Single edits to a nanobody against a putative zinc ribbon protein

A phenylalanine on a helix of the target stands out in this site, facing residues from both CDR1 and CDR3 of the starting nanobody. The target is a putative zinc ribbon domain-containing protein from unclassified Bacteroidota.

Target sequence: MEKQICQSCGITLTEENKGLNADKSQNEEYCHYCFNYGEFTEPKMTLDLQIKKLSEMAISNFNLSEDEALTMAKKTLPKLKRWQH

Starting nanobody: QVQLQESGGGSVQPGGSLTLSCAASGYTKGFFISGWFRQAPGKENEGVAAILTNGGTATYADSVKGRFTISRDNAKDTVYLRMNSLKPEDTAIYYCASVKKPVVDSSDLLYWGQGTQVTVSS

A model of the two together, with the target as the first chain:
Amino acid sequence: MEKQICQSCGITLTEENKGLNADKSQNEEYCHYCFNYGEFTEPKMTLDLQIKKLSEMAISNFNLSEDEALTMAKKTLPKLKRWQH
Amino acid sequence: QVQLQESGGGSVQPGGSLTLSCAASGYTKGFFISGWFRQAPGKENEGVAAILTNGGTATYADSVKGRFTISRDNAKDTVYLRMNSLKPEDTAIYYCASVKKPVVDSSDLLYWGQGTQVTVSS
Repeated sequence: MEKQICQSCGITLTEENKGLNADKSQNEEYCHYCFNYGEFTEPKMTLDLQIKKLSEMAISNFNLSEDEALTMAKKTLPKLKRWQH
Repeated sequence: QVQLQESGGGSVQPGGSLTLSCAASGYTKGFFISGWFRQAPGKENEGVAAILTNGGTATYADSVKGRFTISRDNAKDTVYLRMNSLKPEDTAIYYCASVKKPVVDSSDLLYWGQGTQVTVSS
């Protein structure tokens, strides 16, 4: 069975981390870190800022170089629905 | 309670191969990034490889590119590091780590294991 991913940040969606629609039903496209109660938690986030955020997490948690971390983020995030217009 | 357990370490001659495993147990769903780092005696931790759990995009330190491969088996909640063409310089304790949240700030959601020794000597 193919697993769904958050179309904003890329985390694998689970029954526990799905965001909520305005009617409190589970959203099937976004996790609760990115989307809750029918709204994005950071509505002014841009793709460039999300790339920076993922890169900083990789640098701080895995001691990877900035270049390696940016490469990983730039390969993954632009493909997600939220960032495609 | 999340637990990570490394295995697969050992001693090999230069040019040999080993595959490390990192098995996750407990509440393991929702990992975002998993990876490996290593620490040689008297040296600081060095990042080795990381993989995004959502689609398998991976990145590697320059020192291991072309020789090491990180992969993930989502059904087993297990991350692997396949190490080929091993060199004495690869001798270190190897640790796996996983992050659950897509946030940067300090978090109790960085998990790592106890480490497994890899020794490469002629």

All structures and effects on binding are computed, with none measured. Numbering is sequential along each chain and follows no antibody scheme. Each variant is made from and compared with the template, the best design so far.

Serine 34 to valine, in CDR1, is predicted to be neutral. Both side chains only graze target Phe62. The pose shifts, trading some CDR1 contacts for others without net benefit, and the template keeps serine.

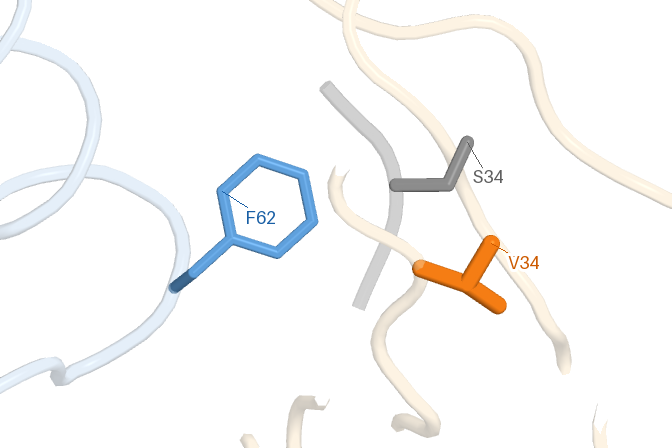
Serine 34 to valine beside target Phe62, with the old side chain gray, the new one orange and target residues blue. In every panel, a dashed line is a polar contact in that particular model; the text follows the consensus of the predictions, so the two can differ.

Glycine 35 to alanine, at the end of CDR1, underperforms in silico. Glycine lies just within reach of target Phe62. There may be no room for a methyl group, but the variant yields no reliable pose in which to check.

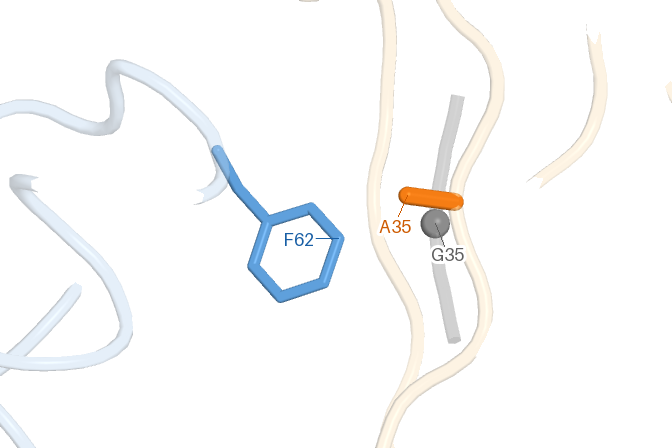
Glycine 35 to alanine, with target Phe62.

In CDR3, valine 103 to isoleucine makes no appreciable computed difference. The longer side chain skims target Lys53 and Met57 just as valine does, so valine stays.

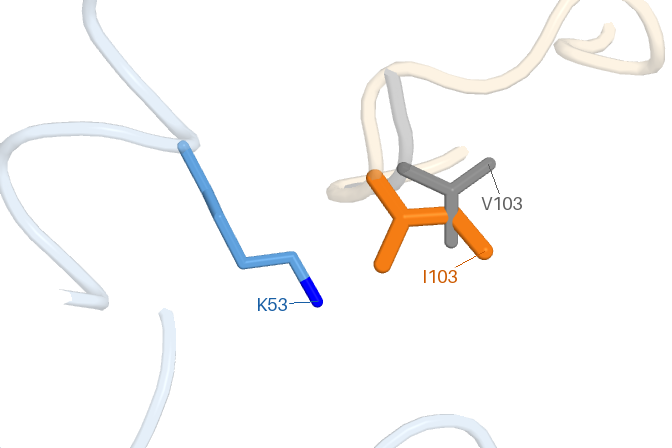
Valine 103 to isoleucine, with target Lys53.

Proline 102 to leucine, also in CDR3, is predicted to be deleterious. Proline rests against target Cys9 and Tyr33, whereas the leucine variant cannot be placed with confidence. The compact ring may hold the loop in a shape that fits this surface.

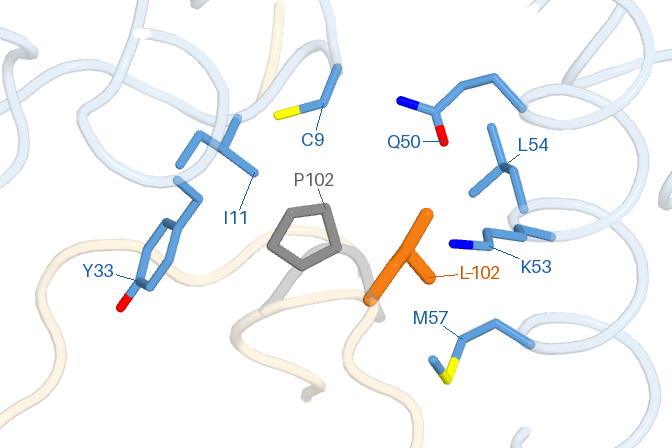
Proline 102 to leucine, with target residues including Cys9, Tyr33 and Lys53.

Alanine 50 to serine, in CDR2, is expected to give a weaker binder. Alanine lightly touches target Leu64. A hydroxyl could be costly to bury in such nonpolar surroundings, though the variant's pose is too uncertain to confirm this.

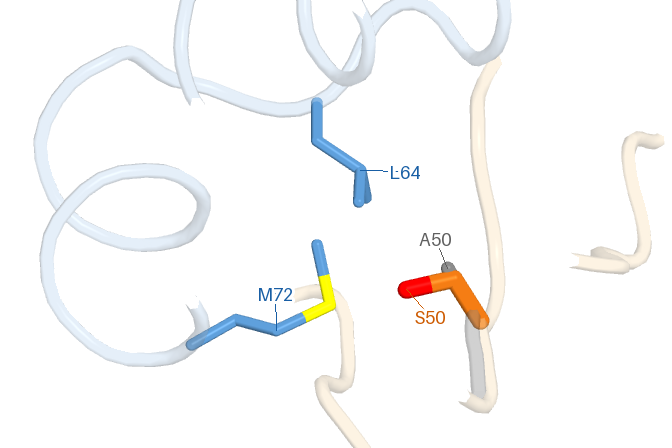
Alanine 50 to serine, overlaid on the template's pose, with target Leu64 and Met72.

Phenylalanine 32 to tyrosine, in CDR1, is predicted to be beneficial. The ring keeps its contacts with target Gly10, Ile11, Leu54 and Met57, and now also meets Cys9 and hydrogen bonds to its backbone. Adding a polar anchor while preserving the packing probably outweighs the lost contact between binder Lys29 and target Thr14. Tyr32 enters the template.

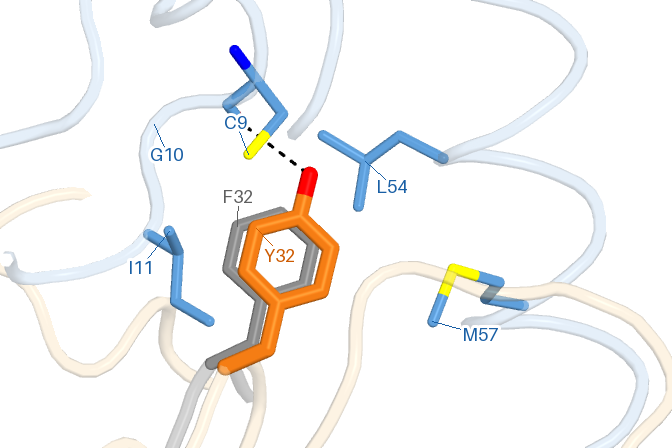
Phenylalanine 32 to tyrosine, with target Cys9, Gly10, Ile11, Leu54 and Met57.

Asparagine 54 to glycine, in CDR2, outperforms the template in silico. Asparagine lies against target Ile5 and hydrogen bonds to the Gly10 backbone, while glycine uses its own backbone to bond to target Thr12. Removing the side chain may let the turn settle more comfortably. Elsewhere, binder Lys29 picks up target Asn17 and His32, and binder Tyr32 loses target Gly10. Gly54 is carried forward.

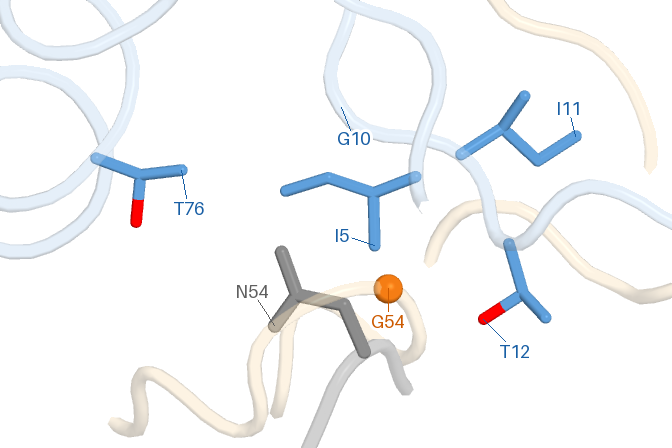
Asparagine 54 to glycine, with target residues including Ile5, Gly10 and Thr12.

Tyrosine 32 to leucine is computed to be strongly unfavorable. Leucine still reaches target Ile11, Leu54 and Met57 and regains Gly10, but both the packing and the hydrogen bond at Cys9 disappear. Hydrophobic contact alone seems a poor substitute for a long ring tipped with a hydroxyl.

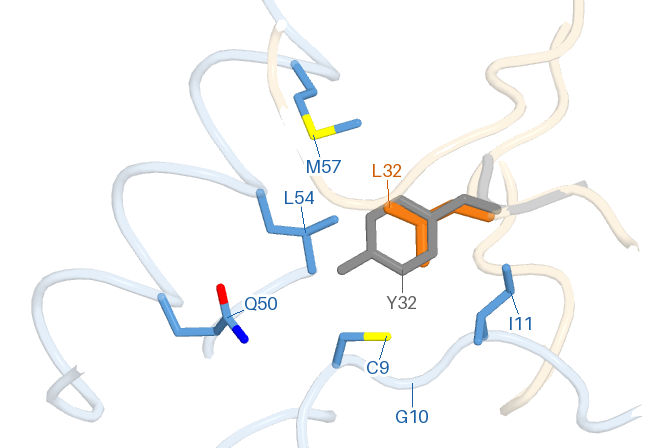
Tyrosine 32 to leucine, with target residues including Cys9, Ile11, Leu54 and Met57.

Next door in CDR1, isoleucine 33 to methionine is neutral in silico. Methionine retains target Leu54 and Phe62 and extends to Ala58 and Met72. The wider contact may be offset by the cost of ordering a flexible chain, or by the lost backbone hydrogen bond from binder Pro102 to target Lys53. Isoleucine stays.

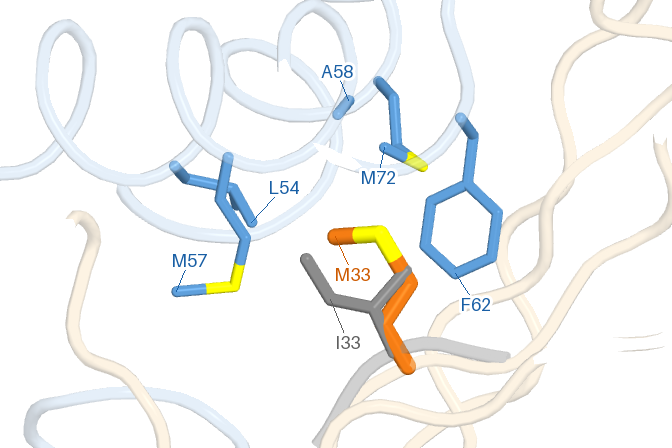
Isoleucine 33 to methionine, with target Leu54, Met57, Ala58, Phe62 and Met72.

Tyrosine 27 to phenylalanine, in CDR1, leaves predicted binding about the same. Without the hydroxyl, the hydrogen bond to target Tyr33 goes and the ring finds no lasting partner, which suggests that the bond contributes little. The template is unchanged.

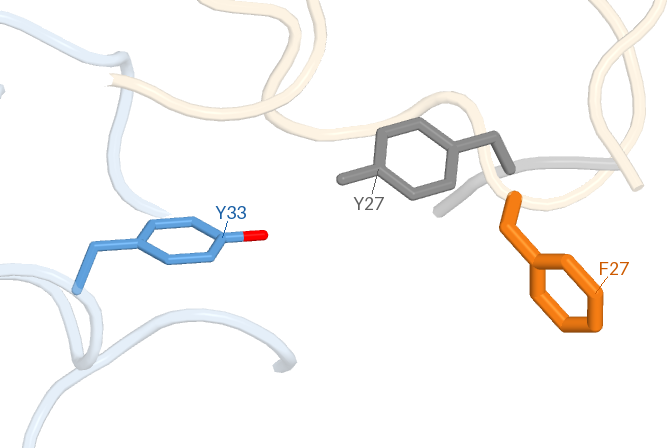
Tyrosine 27 to phenylalanine, with target Tyr33.

With glycine 55 to valine, in CDR2, the nanobody is expected to be a stronger binder. Glycine hardly reaches target Ile5, whereas valine sits against both Ile5 and Thr76, plausibly filling a gap between loop and helix. Binder Lys29 also trades target Asn17 and His32 for a salt bridge with Glu16, and binder Thr53 loses a backbone hydrogen bond to target Thr12. Val55 joins the template.

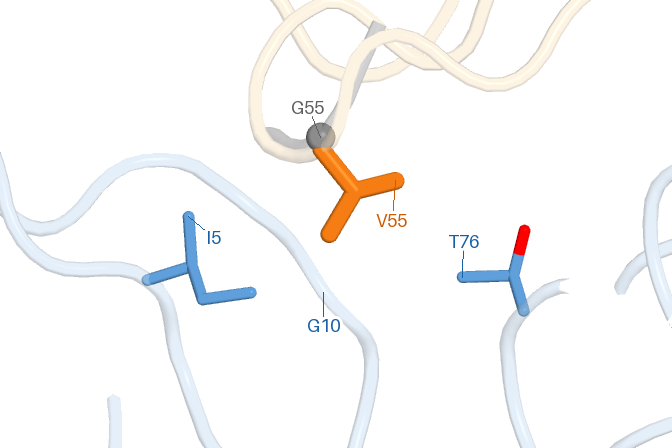
Glycine 55 to valine, with target Ile5, Gly10 and Thr76.

Lysine 29 to serine, in CDR1, is computed to be neutral. The salt bridge to target Glu16 goes, and serine only brushes Thr14, Glu16 and Asn17. The bridge may be worth little, or a new backbone hydrogen bond between binder Gly47 and target Asn63 may compensate. Lysine is retained.

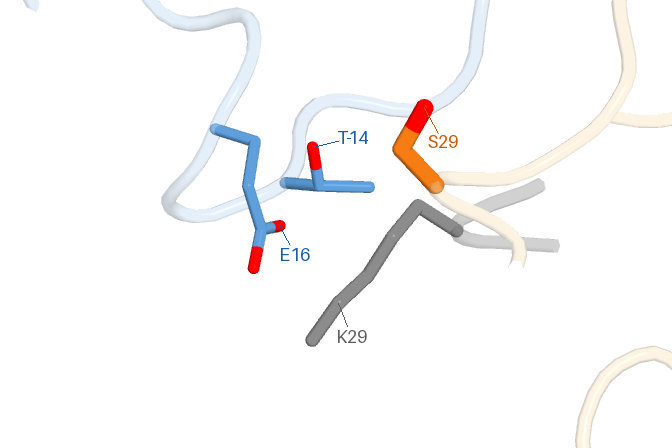
Lysine 29 to serine, with target Thr14 and Glu16.

Alanine 50 to tyrosine underperforms by a wide margin in silico. Alanine now rests on target Phe62. Tyrosine keeps that contact, bonds to the Phe62 backbone and reaches Leu64, but binder Lys29, Ile33 and Thr59 lose interactions with target Glu16, Leu54 and Glu68, respectively. The bulky ring probably makes its local gains by unseating other parts of the interface.

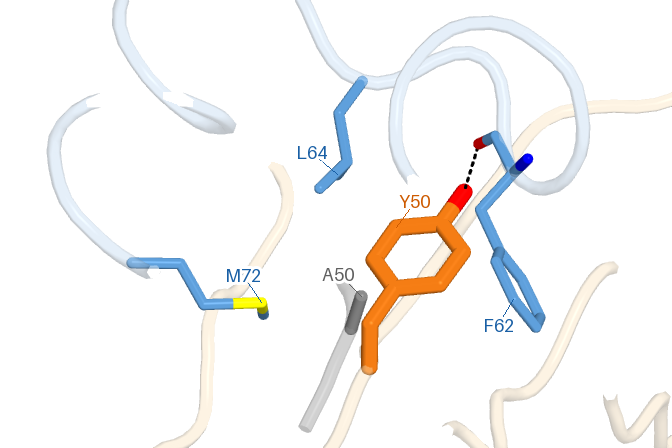
Alanine 50 to tyrosine, with target Phe62, Leu64 and Met72.

Glycine 54 to threonine is predicted to be highly deleterious. In this template glycine has only glancing contacts, while threonine presses on target Ile5 and Thr12 and hydrogen bonds to the Gly10 backbone. Binder Lys29 loses target Glu16. Asparagine makes the same hydrogen bond and also trails glycine, so this turn may need glycine's small size or backbone freedom more than added contacts.

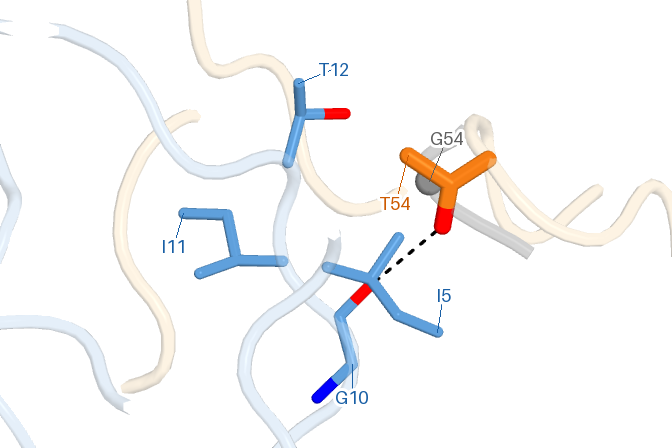
Glycine 54 to threonine, with target Ile5, Gly10, Ile11 and Thr12.

Lysine 101 to glutamate, in CDR3, is expected to bind about as well as the template. Both side chains lie along target Tyr33, and glutamate adds a hydrogen bond to it, while the salt bridge from binder Lys29 is lost. The sign of the charge at 101 seems unimportant, and lysine stays.

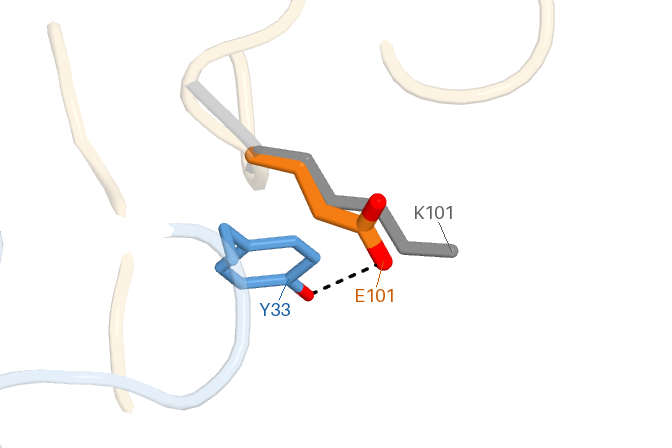
Lysine 101 to glutamate, with target Tyr33.

Isoleucine 51 to tryptophan, in CDR2, is computed to be very unfavorable. Isoleucine has no persistent target contact. Tryptophan just reaches target Met72, but binder Leu52 and Thr57 both lose their packing on that methionine. The large indole may distort the strand that positions them.

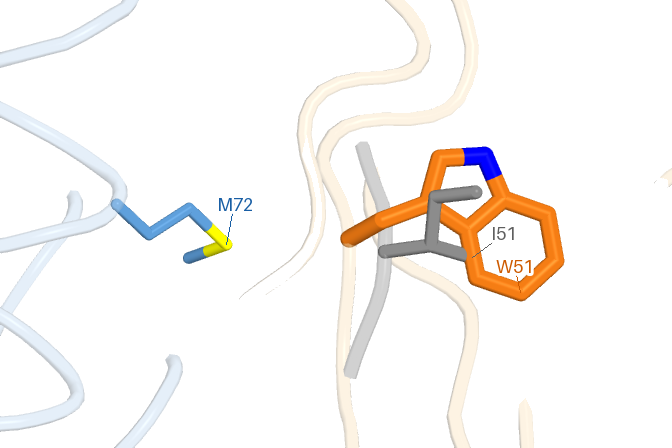
Isoleucine 51 to tryptophan, with target Met72.

Threonine 57 to serine, also in CDR2, gives a weaker predicted binder. The hydrogen bond to target Thr76 survives, but packing against Met72 and Lys75 does not, which points to a role for threonine's methyl group. Binder Lys29 and Asp62 also lose their bonds to target Glu16 and Glu68, respectively.

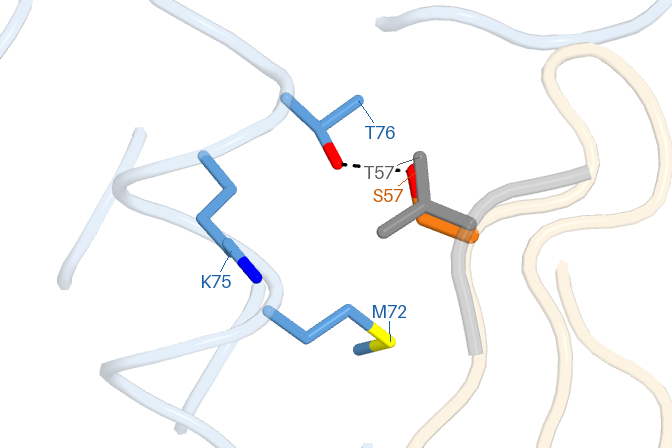
Threonine 57 to serine, with target Met72, Lys75 and Thr76.

Leucine 52 to methionine, in CDR2, is predicted to be neutral. Either side chain covers target Leu54, Met72 and Thr76, consistent with a patch that accepts nonpolar chains of similar size. The template keeps leucine.

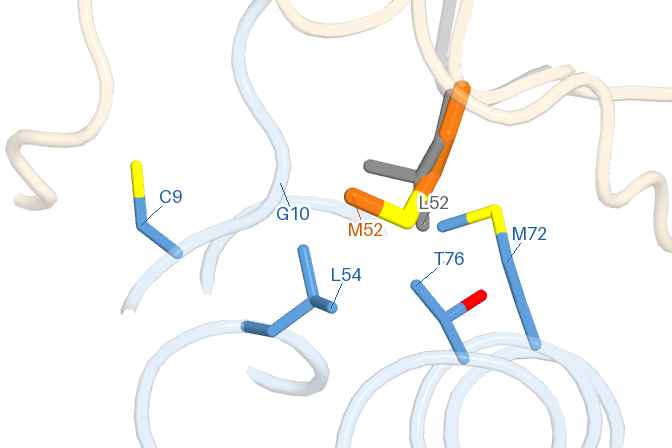
Leucine 52 to methionine, with target residues including Leu54, Met72 and Thr76.

The best design overall combines phenylalanine 32 to tyrosine, asparagine 54 to glycine and glycine 55 to valine. It far outperforms the starting nanobody in silico, and its interface is modelled with confidence.

Final nanobody: QVQLQESGGGSVQPGGSLTLSCAASGYTKGFYISGWFRQAPGKENEGVAAILTGVGTATYADSVKGRFTISRDNAKDTVYLRMNSLKPEDTAIYYCASVKKPVVDSSDLLYWGQGTQVTVSS

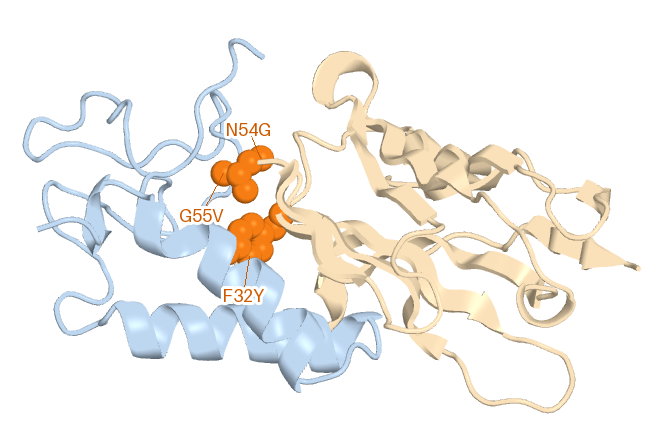
The final complex, with the target pale blue, the binder pale orange and side chains that differ from the start as orange spheres.

The predictions favor a binder that covers the target's nonpolar helical residues Leu54, Met57, Phe62 and Met72 while fitting closely against its loop from Ile5 to Thr12. On the binder, that means tyrosine at 32 to pack and bond to the target Cys9 backbone, glycine at 54, a compact hydrophobic residue such as valine at 55, and threonine at 57 for both methyl and hydroxyl. Positions 33 and 52 suit their branched nonpolar residues or methionine, and proline is preferred to leucine at 102.

Binder positions 27, 29, 34, 101 and 103 tolerate the edits tried, without predicted gain. The models argue against adding a side chain at 35 or 54, replacing the small nonpolar Ala50 with a polar or bulky residue, and putting a large ring at 51. New local contacts are best avoided when they come at the expense of the surrounding fit.